The target was mycothiol acetyltransferase.

Target sequence: MSAEAQSEIIVRPVRDVDAEALGRVHAQCWHETYDHLISKAALEKVSPRRMAELWTHWAAQGPEFKMSVALVDREIVGFVGSGPARDKDAPAFRELYFIYLLDALHGTGIGQKLFDAAVEKDEPLYLWVAEDNPRAHRFYTRNGFALDGATHTEPFLGETLTEVRFVRS

Starting nanobody, numbered sequentially along the chain: QVQLVESGGGLVQAGGSLRLSCAASGYTISDYSKGWYRQAPGKERELVAGINYIIDSTYYADSVKGRFTISRDNAKNTVYLQMNSLKPEDTAVYYCAARDINRPAAPYWGQGTQVTVSS

Predicted starting complex, target first:
């Protein structure tokens, strides 16, 4: 690798033109994240095209929803979303809905850039994450989150998934 | 927080039809796994019909197959239950439920709408 070669990294708000690429990246991130937790058959039912339609909708959200993409050399490689809490009796007013980065880009600092785009400094918030996802657990711990003891096992893609809750005060 | 509002319930004679609607509001991140449940007096709540947009699947309880149809209008974030050939056994409170597709979560519930089928 040449010392002069550098990849351009951009993190910016989602635009509606991103929807098709986001549909593909979102589906791929689910495959990578959940392949040890959800059957391959169930994951293969996930439609990138229908996921892209969701992103068209999500890209039009108001300012209380913070949705951003990460690009490397003009290609979307990850995304993040935060906004008002969705759970009844939530431990905070704001929730990190998702943060995903293609496996190849982990350990590059891009995940932190995505997180910082969706979460204000010292902002209280919470999230749910798969119980069996040690990389994500380390990332959230590093960002000031701690497990609060809440867990749930709920349907996901026609199967079940157990998640644990992280809270940052 | 998502709020779900059901409508379209009422009193109908056996053999008749009703169309239930469930509109989601509150915040615009909506789930893509939605369902209709019902609960008759003294019975447990049961799933009647469900739809999951991301995996393009629908579900119907055996007791309603061929008579009930679930559908959705993505632009209005609304799910419908068309109920045909109604029977007295369909009498129940009907609840709309929605789950976030991007995570496993307990469903959000509507307040319910009464359907009464008279003989």
């Amino acid at each position: 690798m040449s010392a002069e070669a550098q990849s351009e990294i951009i993190v910016r708000p989602v635009r509606d033109v991103d929807a098709e690429a986001l549909g593909r990246v979102h589906a791929q991130c689910w495959h990578e994240t959940y392949d040890h937790l959800i059957s391959k058959a169930a994951l293969e039912k996930v439609s990138p095209r229908r996921m892209a339609e969701l992103w068209t909708h999500w890209a039009a959200q108001g300012p209380e929803f913070k949705m951003s993409v990460a690009l490397v050399d003009r290609e979307i490689v990850g995304f993040v979303g935060s906004g008002p809490a969705r759970d009844k009796d939530a431990p905070a007013f704001r929730e990190l809905y998702f943060i995903y980065l293609l496996d190849a880009l982990h350990g590059t600092g891009i995940g932190q850039k995505l997180f910082d785009a969706a979460v204000e400094k010292d902002e209280p918030l919470y999230l749910w994450v798969a119980e069996d996802n040690p990389r994500a657990h380390r990332f959230y711990t590093r960002n000031g989150f701690a497990l609060d003891g809440a867990t749930h096992t709920e349907p996901f893609l026609g199967e079940t998934l157990t998640e644990v809750r992280f809270v940052r005060s | 927080q998502v709020q779900l509002v059901e409508s379209g319930g009422g009193l109908v004679q056996a053999g008749g039809s009703l169309r239930l609607s469930c509109a989601a509001s509150g915040y615009t991140i909506s789930d893509y796994s939605k369902g209709w449940y019902r609960q008759a007096p003294g019975k447990e709540r049961e799933l009647v019909a469900g739809i999951n947009y991301i995996i393009d699947s629908t579900y119907y309880a055996d007791s309603v197959k061929g008579r009930f149809t679930i559908s959705r209008d993505n632009a209005k974030n609304t799910v419908y239950l068309q109920m045909n050939s109604l029977k007295p056994e369909d009498t129940a409170v009907y609840y709309c439920a929605a789950r976030d597709i991007n995570r496993p979560a307990a469903p959000y519930w509507g307040q319910g709408t009464q359907v009464t089928v008279s003989s």

All structures and outcomes below are computed predictions, not laboratory measurements.

Round 1 combined Y27D in CDR1 with R103K in CDR3. Binder Tyr27 had rested on target Phe65, while Arg103 had formed salt bridges with target Asp87 and Glu95 beside the like-charged Arg86. The predicted effect on affinity was detrimental, and the parent sequence was kept. The variant could not be placed reliably on the target, so its contacts offered no explanation.

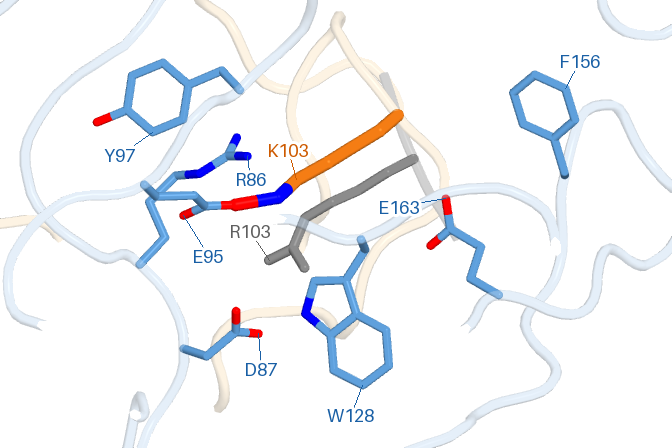
R103K near target Arg86, Asp87 and Glu95, with the old side chain in gray, the new one in orange and target residues in blue. Each close-up shows one of several predicted models, with close polar atoms joined by dashes; the text goes by what most predictions agree on, which may be fewer bonds.

Round 2 introduced R99K and N102S in CDR3. Binder Arg99 had only grazed target Glu154 and Pro155, and Asn102 had hydrogen-bonded to target Arg86 and lain against Phe98. In terms of predicted binding, the pair was a large improvement and became the parent sequence. Lys99 hydrogen-bonded to the backbone of target Pro155, while Ser102 kept the earlier contacts and added target Tyr97. The small serine may have fitted better beside these rings, although either mutation could have supplied the gain.

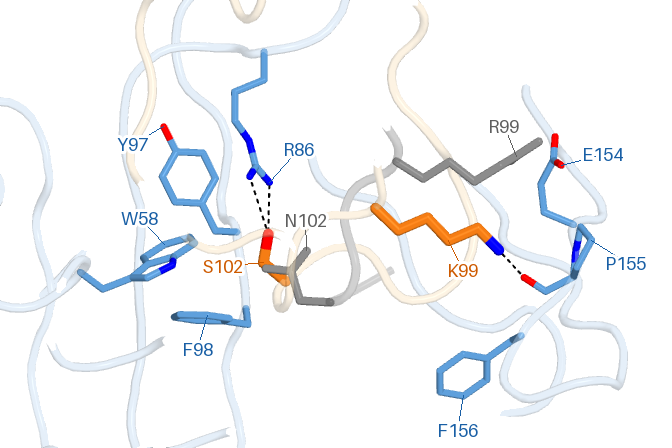
N102S and R99K with target Arg86, Tyr97, Phe98, Glu154 and Pro155.

Round 3 paired I54V in CDR2 with A106P in CDR3. Binder Ile54 had packed against target Trp30, Arg50 and Met51, with a backbone hydrogen bond to Ser47, and Ala106 had touched target His152. The variant was predicted to be a much worse binder and was discarded. Val54 kept Met51 and the backbone bond but traded Trp30 and Arg50 for Val46. Pro106 met target Asp87, and neighboring binder Ala105 lost target Leu161 and Glu163. Shorter reach at position 54 or a stiffened CDR3 could have been responsible.

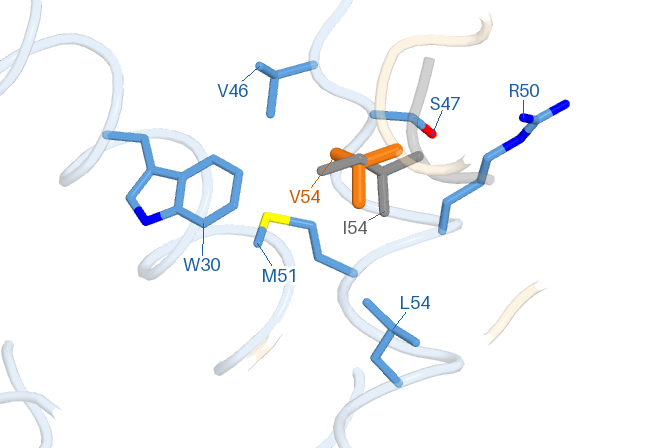
I54V with target Trp30, Val46, Ser47, Arg50 and Met51.

Round 4 tested S102F, replacing the CDR3 serine that contacted target Arg86, Tyr97 and Phe98. No effect on affinity was expected, and the parent sequence stood. Phe102 lost the hydrogen bond to Arg86 but settled among target Trp55, Trp58, Met67 and Phe98. The site evidently had room for a ring, whose nonpolar packing may have offset the lost bond.

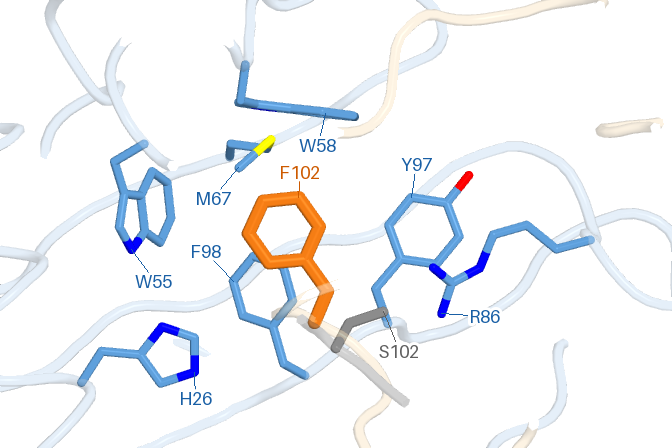
S102F with target Trp55, Trp58, Met67, Arg86 and Phe98.

Round 5 tested P104V in CDR3, where the proline had lain against target Phe156 and Leu161. In terms of modelled binding, this was an improvement, and it entered the parent sequence. Val104 retained both contacts and added target Tyr34, while binder Ile29 gained target Trp58 and Gln61. A branched nonpolar side chain probably suited this hydrophobic patch, and removing the proline may have let the loop settle.

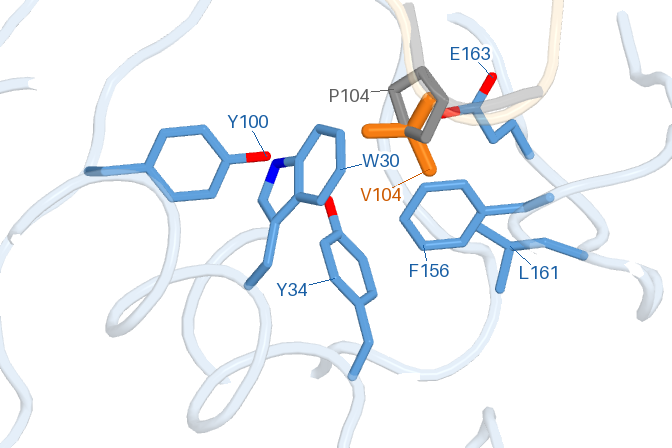
P104V with target Tyr34, Phe156 and Leu161.

Round 6 combined K99E and R103N in CDR3. Binder Lys99 had hydrogen-bonded to the backbone of target Pro155, and Arg103 had paired with target Asp87 and Glu95. The computed result was a much worse binder, which was not retained. Glu99 made only marginal contact with target Glu154 and Pro155, and Asn103 lay on target Phe98 without salt bridges. Removing positive charge near these acidic target residues was the likely cause, though the two mutations were not separated.

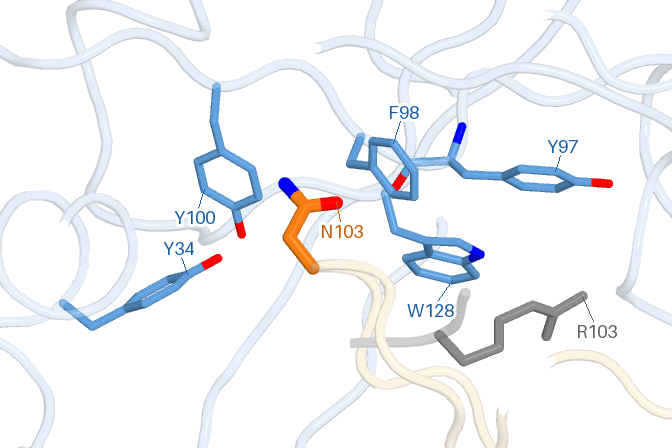
R103N near target Tyr97, Phe98 and Trp128, with the old binder superimposed on the new pose.

Round 7 tested A105R in CDR3, where the alanine had sat against target Leu161 and Glu163. The predicted effect on affinity was strongly detrimental, leaving the parent sequence unchanged. Arg105 lay along target His152 and Glu154 without a salt bridge, and binder Val104 and Ala106 lost target Tyr34 and His152, respectively. In this pose, the long side chain seemed to disturb its neighbors without finding a partner for its charge.

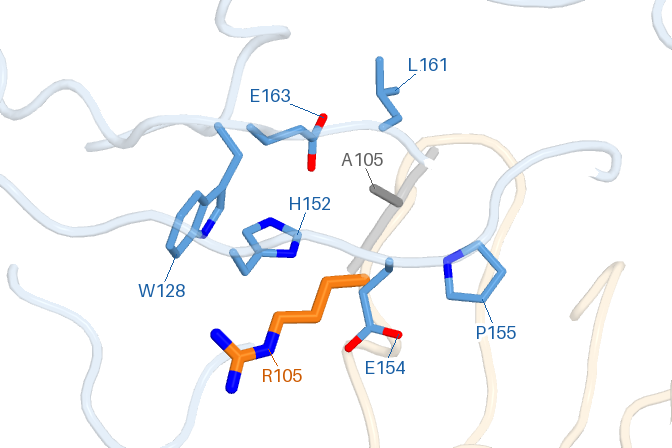
A105R with target His152, Glu154, Leu161 and Glu163.

Round 8 introduced S102N and V104R in CDR3. Binder Ser102 had contacted target Trp58, Arg86, Tyr97 and Phe98, and Val104 had packed against target Tyr34, Phe156 and Leu161. For predicted binding, this was a large step backward from the parent sequence, which was kept. Asn102 retained only Phe98 and hydrogen-bonded to target His26. Arg104 kept the valine's contacts, hydrogen-bonded to Tyr34 and formed a salt bridge with target Glu163, but binder Ile29 and Ser30 lost contacts. Placing a charge in a hydrophobic patch may have been costly, although S102N also reversed part of the round 2 change.

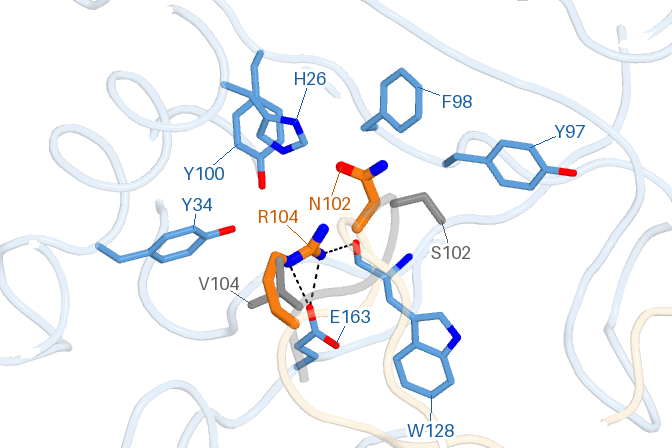
V104R and S102N with target His26, Tyr34, Phe98 and Glu163.

Round 9 paired Y27L in CDR1 with A106K in CDR3. Binder Tyr27 had rested on target Phe65 and Pro84, and Ala106 on target His152. The variant was modelled as a much worse binder and was dropped. No dependable pose emerged, so the loss could not be traced to either mutation.

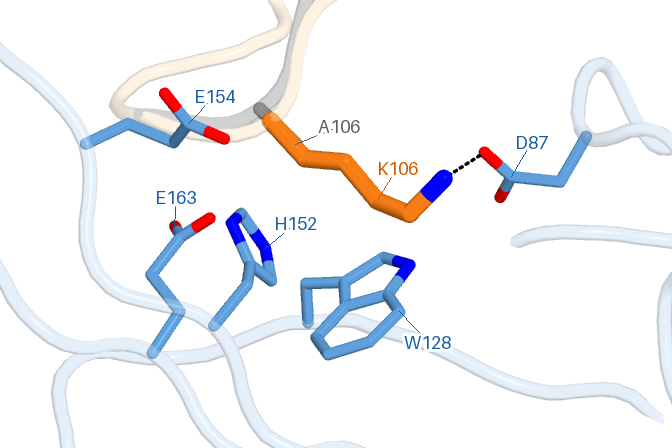
A106K near target Asp87, His152 and Glu154.

Round 10 tested Y53R in CDR2. The tyrosine had packed against target Arg50 and Leu54, with hydrogen bonds to Glu53 and, through its backbone, to Arg50. No effect on affinity was predicted, and the parent sequence was retained. Arg53 only brushed those residues, suggesting that the tyrosine's contacts contributed little on balance.

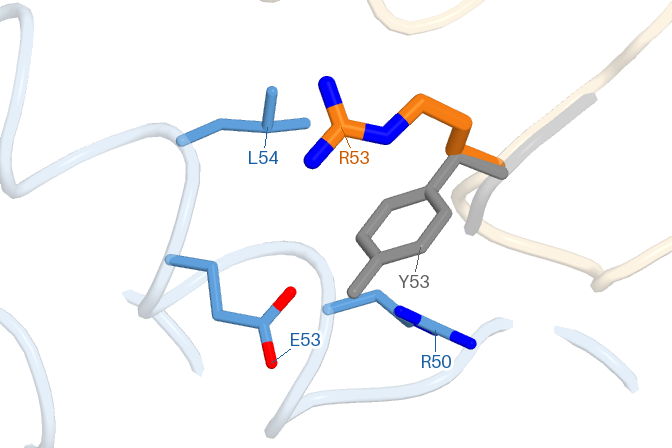
Y53R with target Arg50, Glu53 and Leu54.

Round 11 combined Y53R with Y32I in CDR1. Binder Tyr53 had engaged target Arg50, Glu53 and Leu54, and Tyr32 had lain against target Trp30. In terms of computed binding, the pair was a large step backward and was rejected. Arg53 kept only the backbone bond to Arg50. Ile32 touched target Trp30 and Leu54, while binder Ile54 lost Trp30 and Ile55 lost target Leu157. Because Y53R alone had been neutral, the loss pointed to Y32I or the combination, perhaps because the Tyr32 ring helped support CDR2.

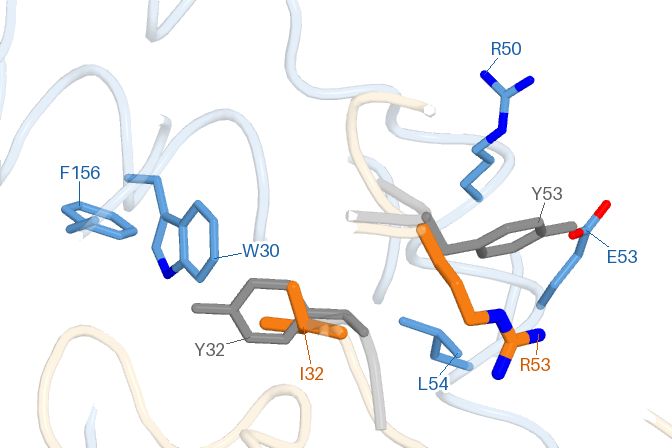
Y53R and Y32I with target Trp30, Arg50, Glu53 and Leu54.

Round 12 tested A105I, replacing the CDR3 alanine beside target Leu161 and Glu163. The change was predicted to be neutral and was not carried forward. Ile105 added target Glu154 and Phe156, and binder Tyr37 and Trp109 also reached Glu154. However, binder Lys99 lost its bond to target Pro155 and Val104 lost Leu161, so gains and losses probably cancelled.

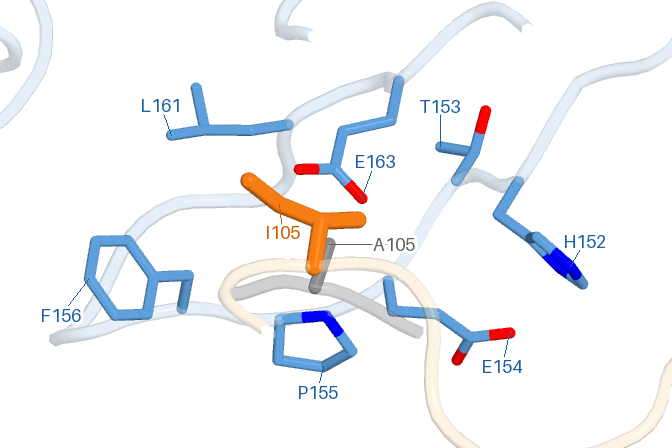
A105I with target Glu154, Phe156, Leu161 and Glu163.

Round 13 introduced I54R in CDR2 and Y108F in CDR3. Binder Ile54 had packed against target Trp30, Val46, Met51 and Leu54, with a backbone bond to Ser47, whereas Tyr108 had scarcely reached target Arg86. The expected effect on affinity was strongly detrimental, and the parent sequence stood. Phe108 lay against Arg86, but Arg54 touched only target Arg50, and binder Tyr53 lost its bond to target Glu53. Losing the hydrophobic anchor at position 54 was the likelier cause, though it was not isolated.

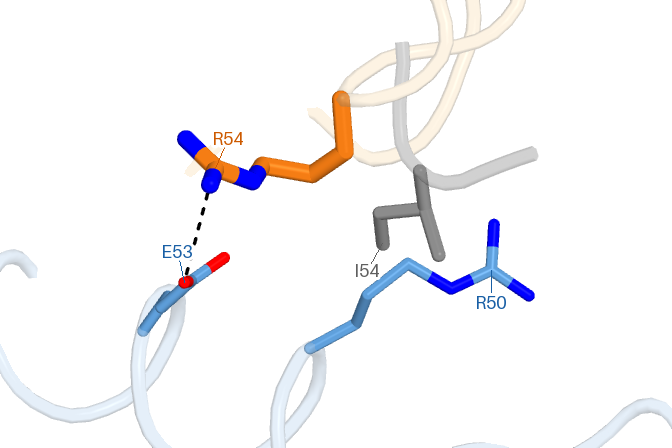
I54R near target Arg50 and Glu53, with the old binder superimposed on the new pose.

Round 14 combined I101H and A105L in CDR3. Binder Ile101 had sat among target His26, Leu54, Trp55 and Trp58, and Ala105 against target Leu161 and Glu163. In terms of predicted binding, the pair fell far behind the parent sequence and was discarded. The model found no reliable placement. Since isoleucine had been tolerated at position 105, a polar histidine in the largely nonpolar site of Ile101 was the more plausible, but unproven, cause.

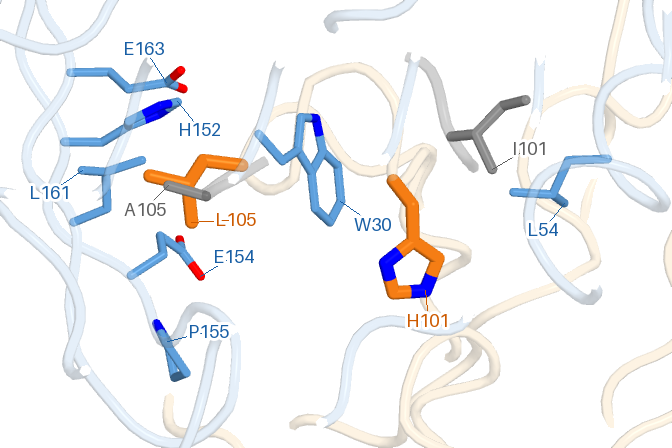
A105L and I101H with target Trp30, Leu54, Leu161 and Glu163.

Round 15 tested I55V in CDR2, where the isoleucine had contacted target Lys45, Val46 and Leu157. The change was computed to be neutral, and the parent sequence was kept. Val55 lost only Leu157, and binder Ile101 gained a backbone hydrogen bond to target His26. The extra carbon of isoleucine appeared dispensable here.

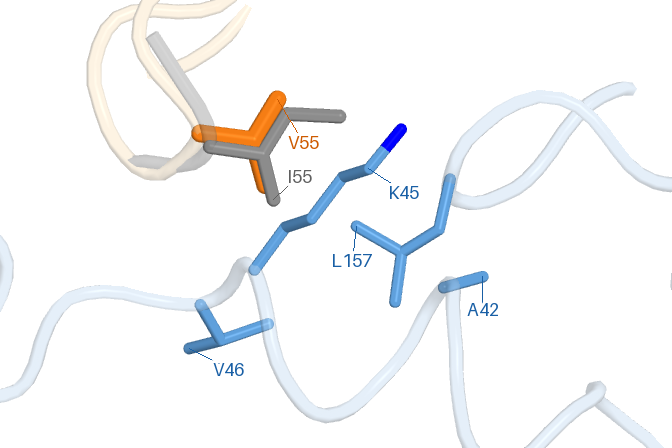
I55V with target Ala42, Lys45, Val46 and Leu157.

Round 16 paired D31L in CDR1 with A105R in CDR3. Binder Asp31 had made only slight contact with target Leu54, and Ala105 had rested on target Leu161 and Glu163. The predicted effect on affinity was beneficial, and both mutations entered the parent sequence. The pose shifted, with Leu31 against target His57. Arg105 now formed salt bridges with target Asp87 and Asp89, packed against Trp128 and His152, and made a backbone hydrogen bond to Glu163. Binder Tyr37 and Tyr59 gained target Glu154 and Pro155, respectively, while Tyr27 and Ile29 lost contacts. A105R alone had done poorly on the same parent, so D31L made the difference, possibly by favoring a pose in which the arginine found acidic partners.

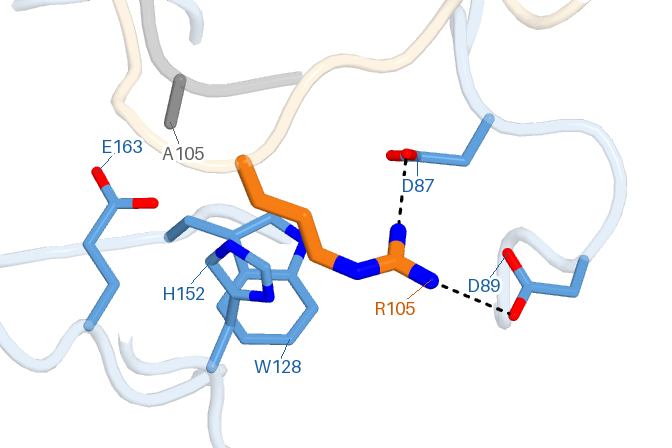
A105R with target Asp87, Asp89, Trp128, His152 and Glu163, with the old binder superimposed on the new pose.

Round 17 tested R103K alone. This CDR3 arginine had paired with target Asp87 and Glu95 and lain against Trp128, close to Arg86. For modelled binding, the mutation was a large step backward and was not adopted. The pose shifted, and Lys103 kept the Glu95 salt bridge but lost Asp87 and Trp128 while pressing against the like-charged Arg86. Charge alone seemed insufficient, probably because arginine's broad, flat guanidinium group could span the acids and pack on the tryptophan.

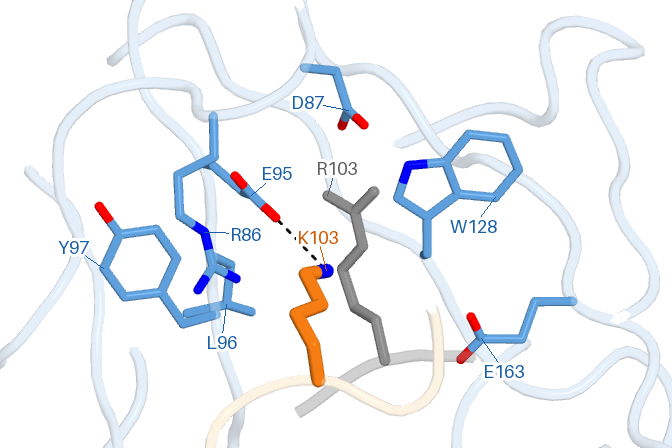
R103K with target Arg86, Asp87, Glu95 and Trp128.

The best design came from round 16 and carried D31L, R99K, N102S, P104V and A105R. It was predicted to bind far better than the starting nanobody, with a confidently modelled interface.

Final sequence: QVQLVESGGGLVQAGGSLRLSCAASGYTISLYSKGWYRQAPGKERELVAGINYIIDSTYYADSVKGRFTISRDNAKNTVYLQMNSLKPEDTAVYYCAAKDISRVRAPYWGQGTQVTVSS

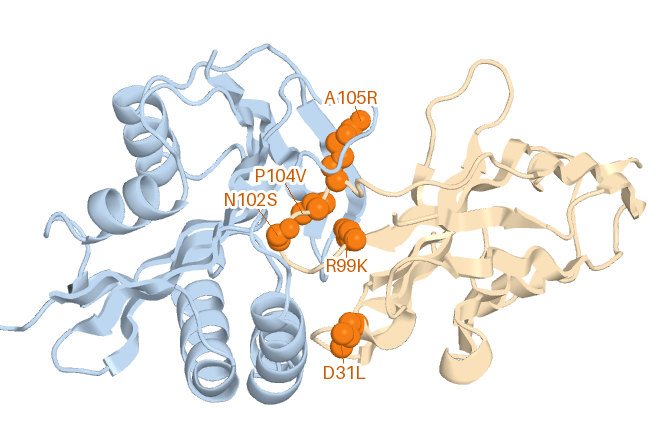
The whole final complex, with the target in pale blue, the binder in pale orange and the side chains that differ from the start as orange spheres.

Overall, the predictions favored a CDR3 that placed positive charge against the target's acidic residues. The clearest preference was for arginine at binder position 103, facing target Asp87, Glu95 and Trp128. In the best design, binder Lys99 paired with target Glu154 and Arg105 with target Asp87 and Asp89, although Arg105 was favorable only alongside Leu31. Binder Asp100 and Asp56 supplied the opposite charge to target Arg86 and Arg50.

The predictions also favored branched nonpolar anchors: binder Val104 on target Phe156 and Leu161, Ile101 among target His26, Met51, Leu54 and Trp58, and Ile54 on target Val46 and Met51. Binder position 102 accepted either a small hydrogen-bonding serine or a phenylalanine, while position 53 tolerated arginine and position 55 valine.

The predictions argued against lysine at position 103 and against A105R on its own. More tentatively, because these mutations were tested only in pairs, they disfavored polar or charged side chains at the anchors, shortening Ile54, an acid at position 99, and replacing binder Tyr27, Tyr32 or Ala106.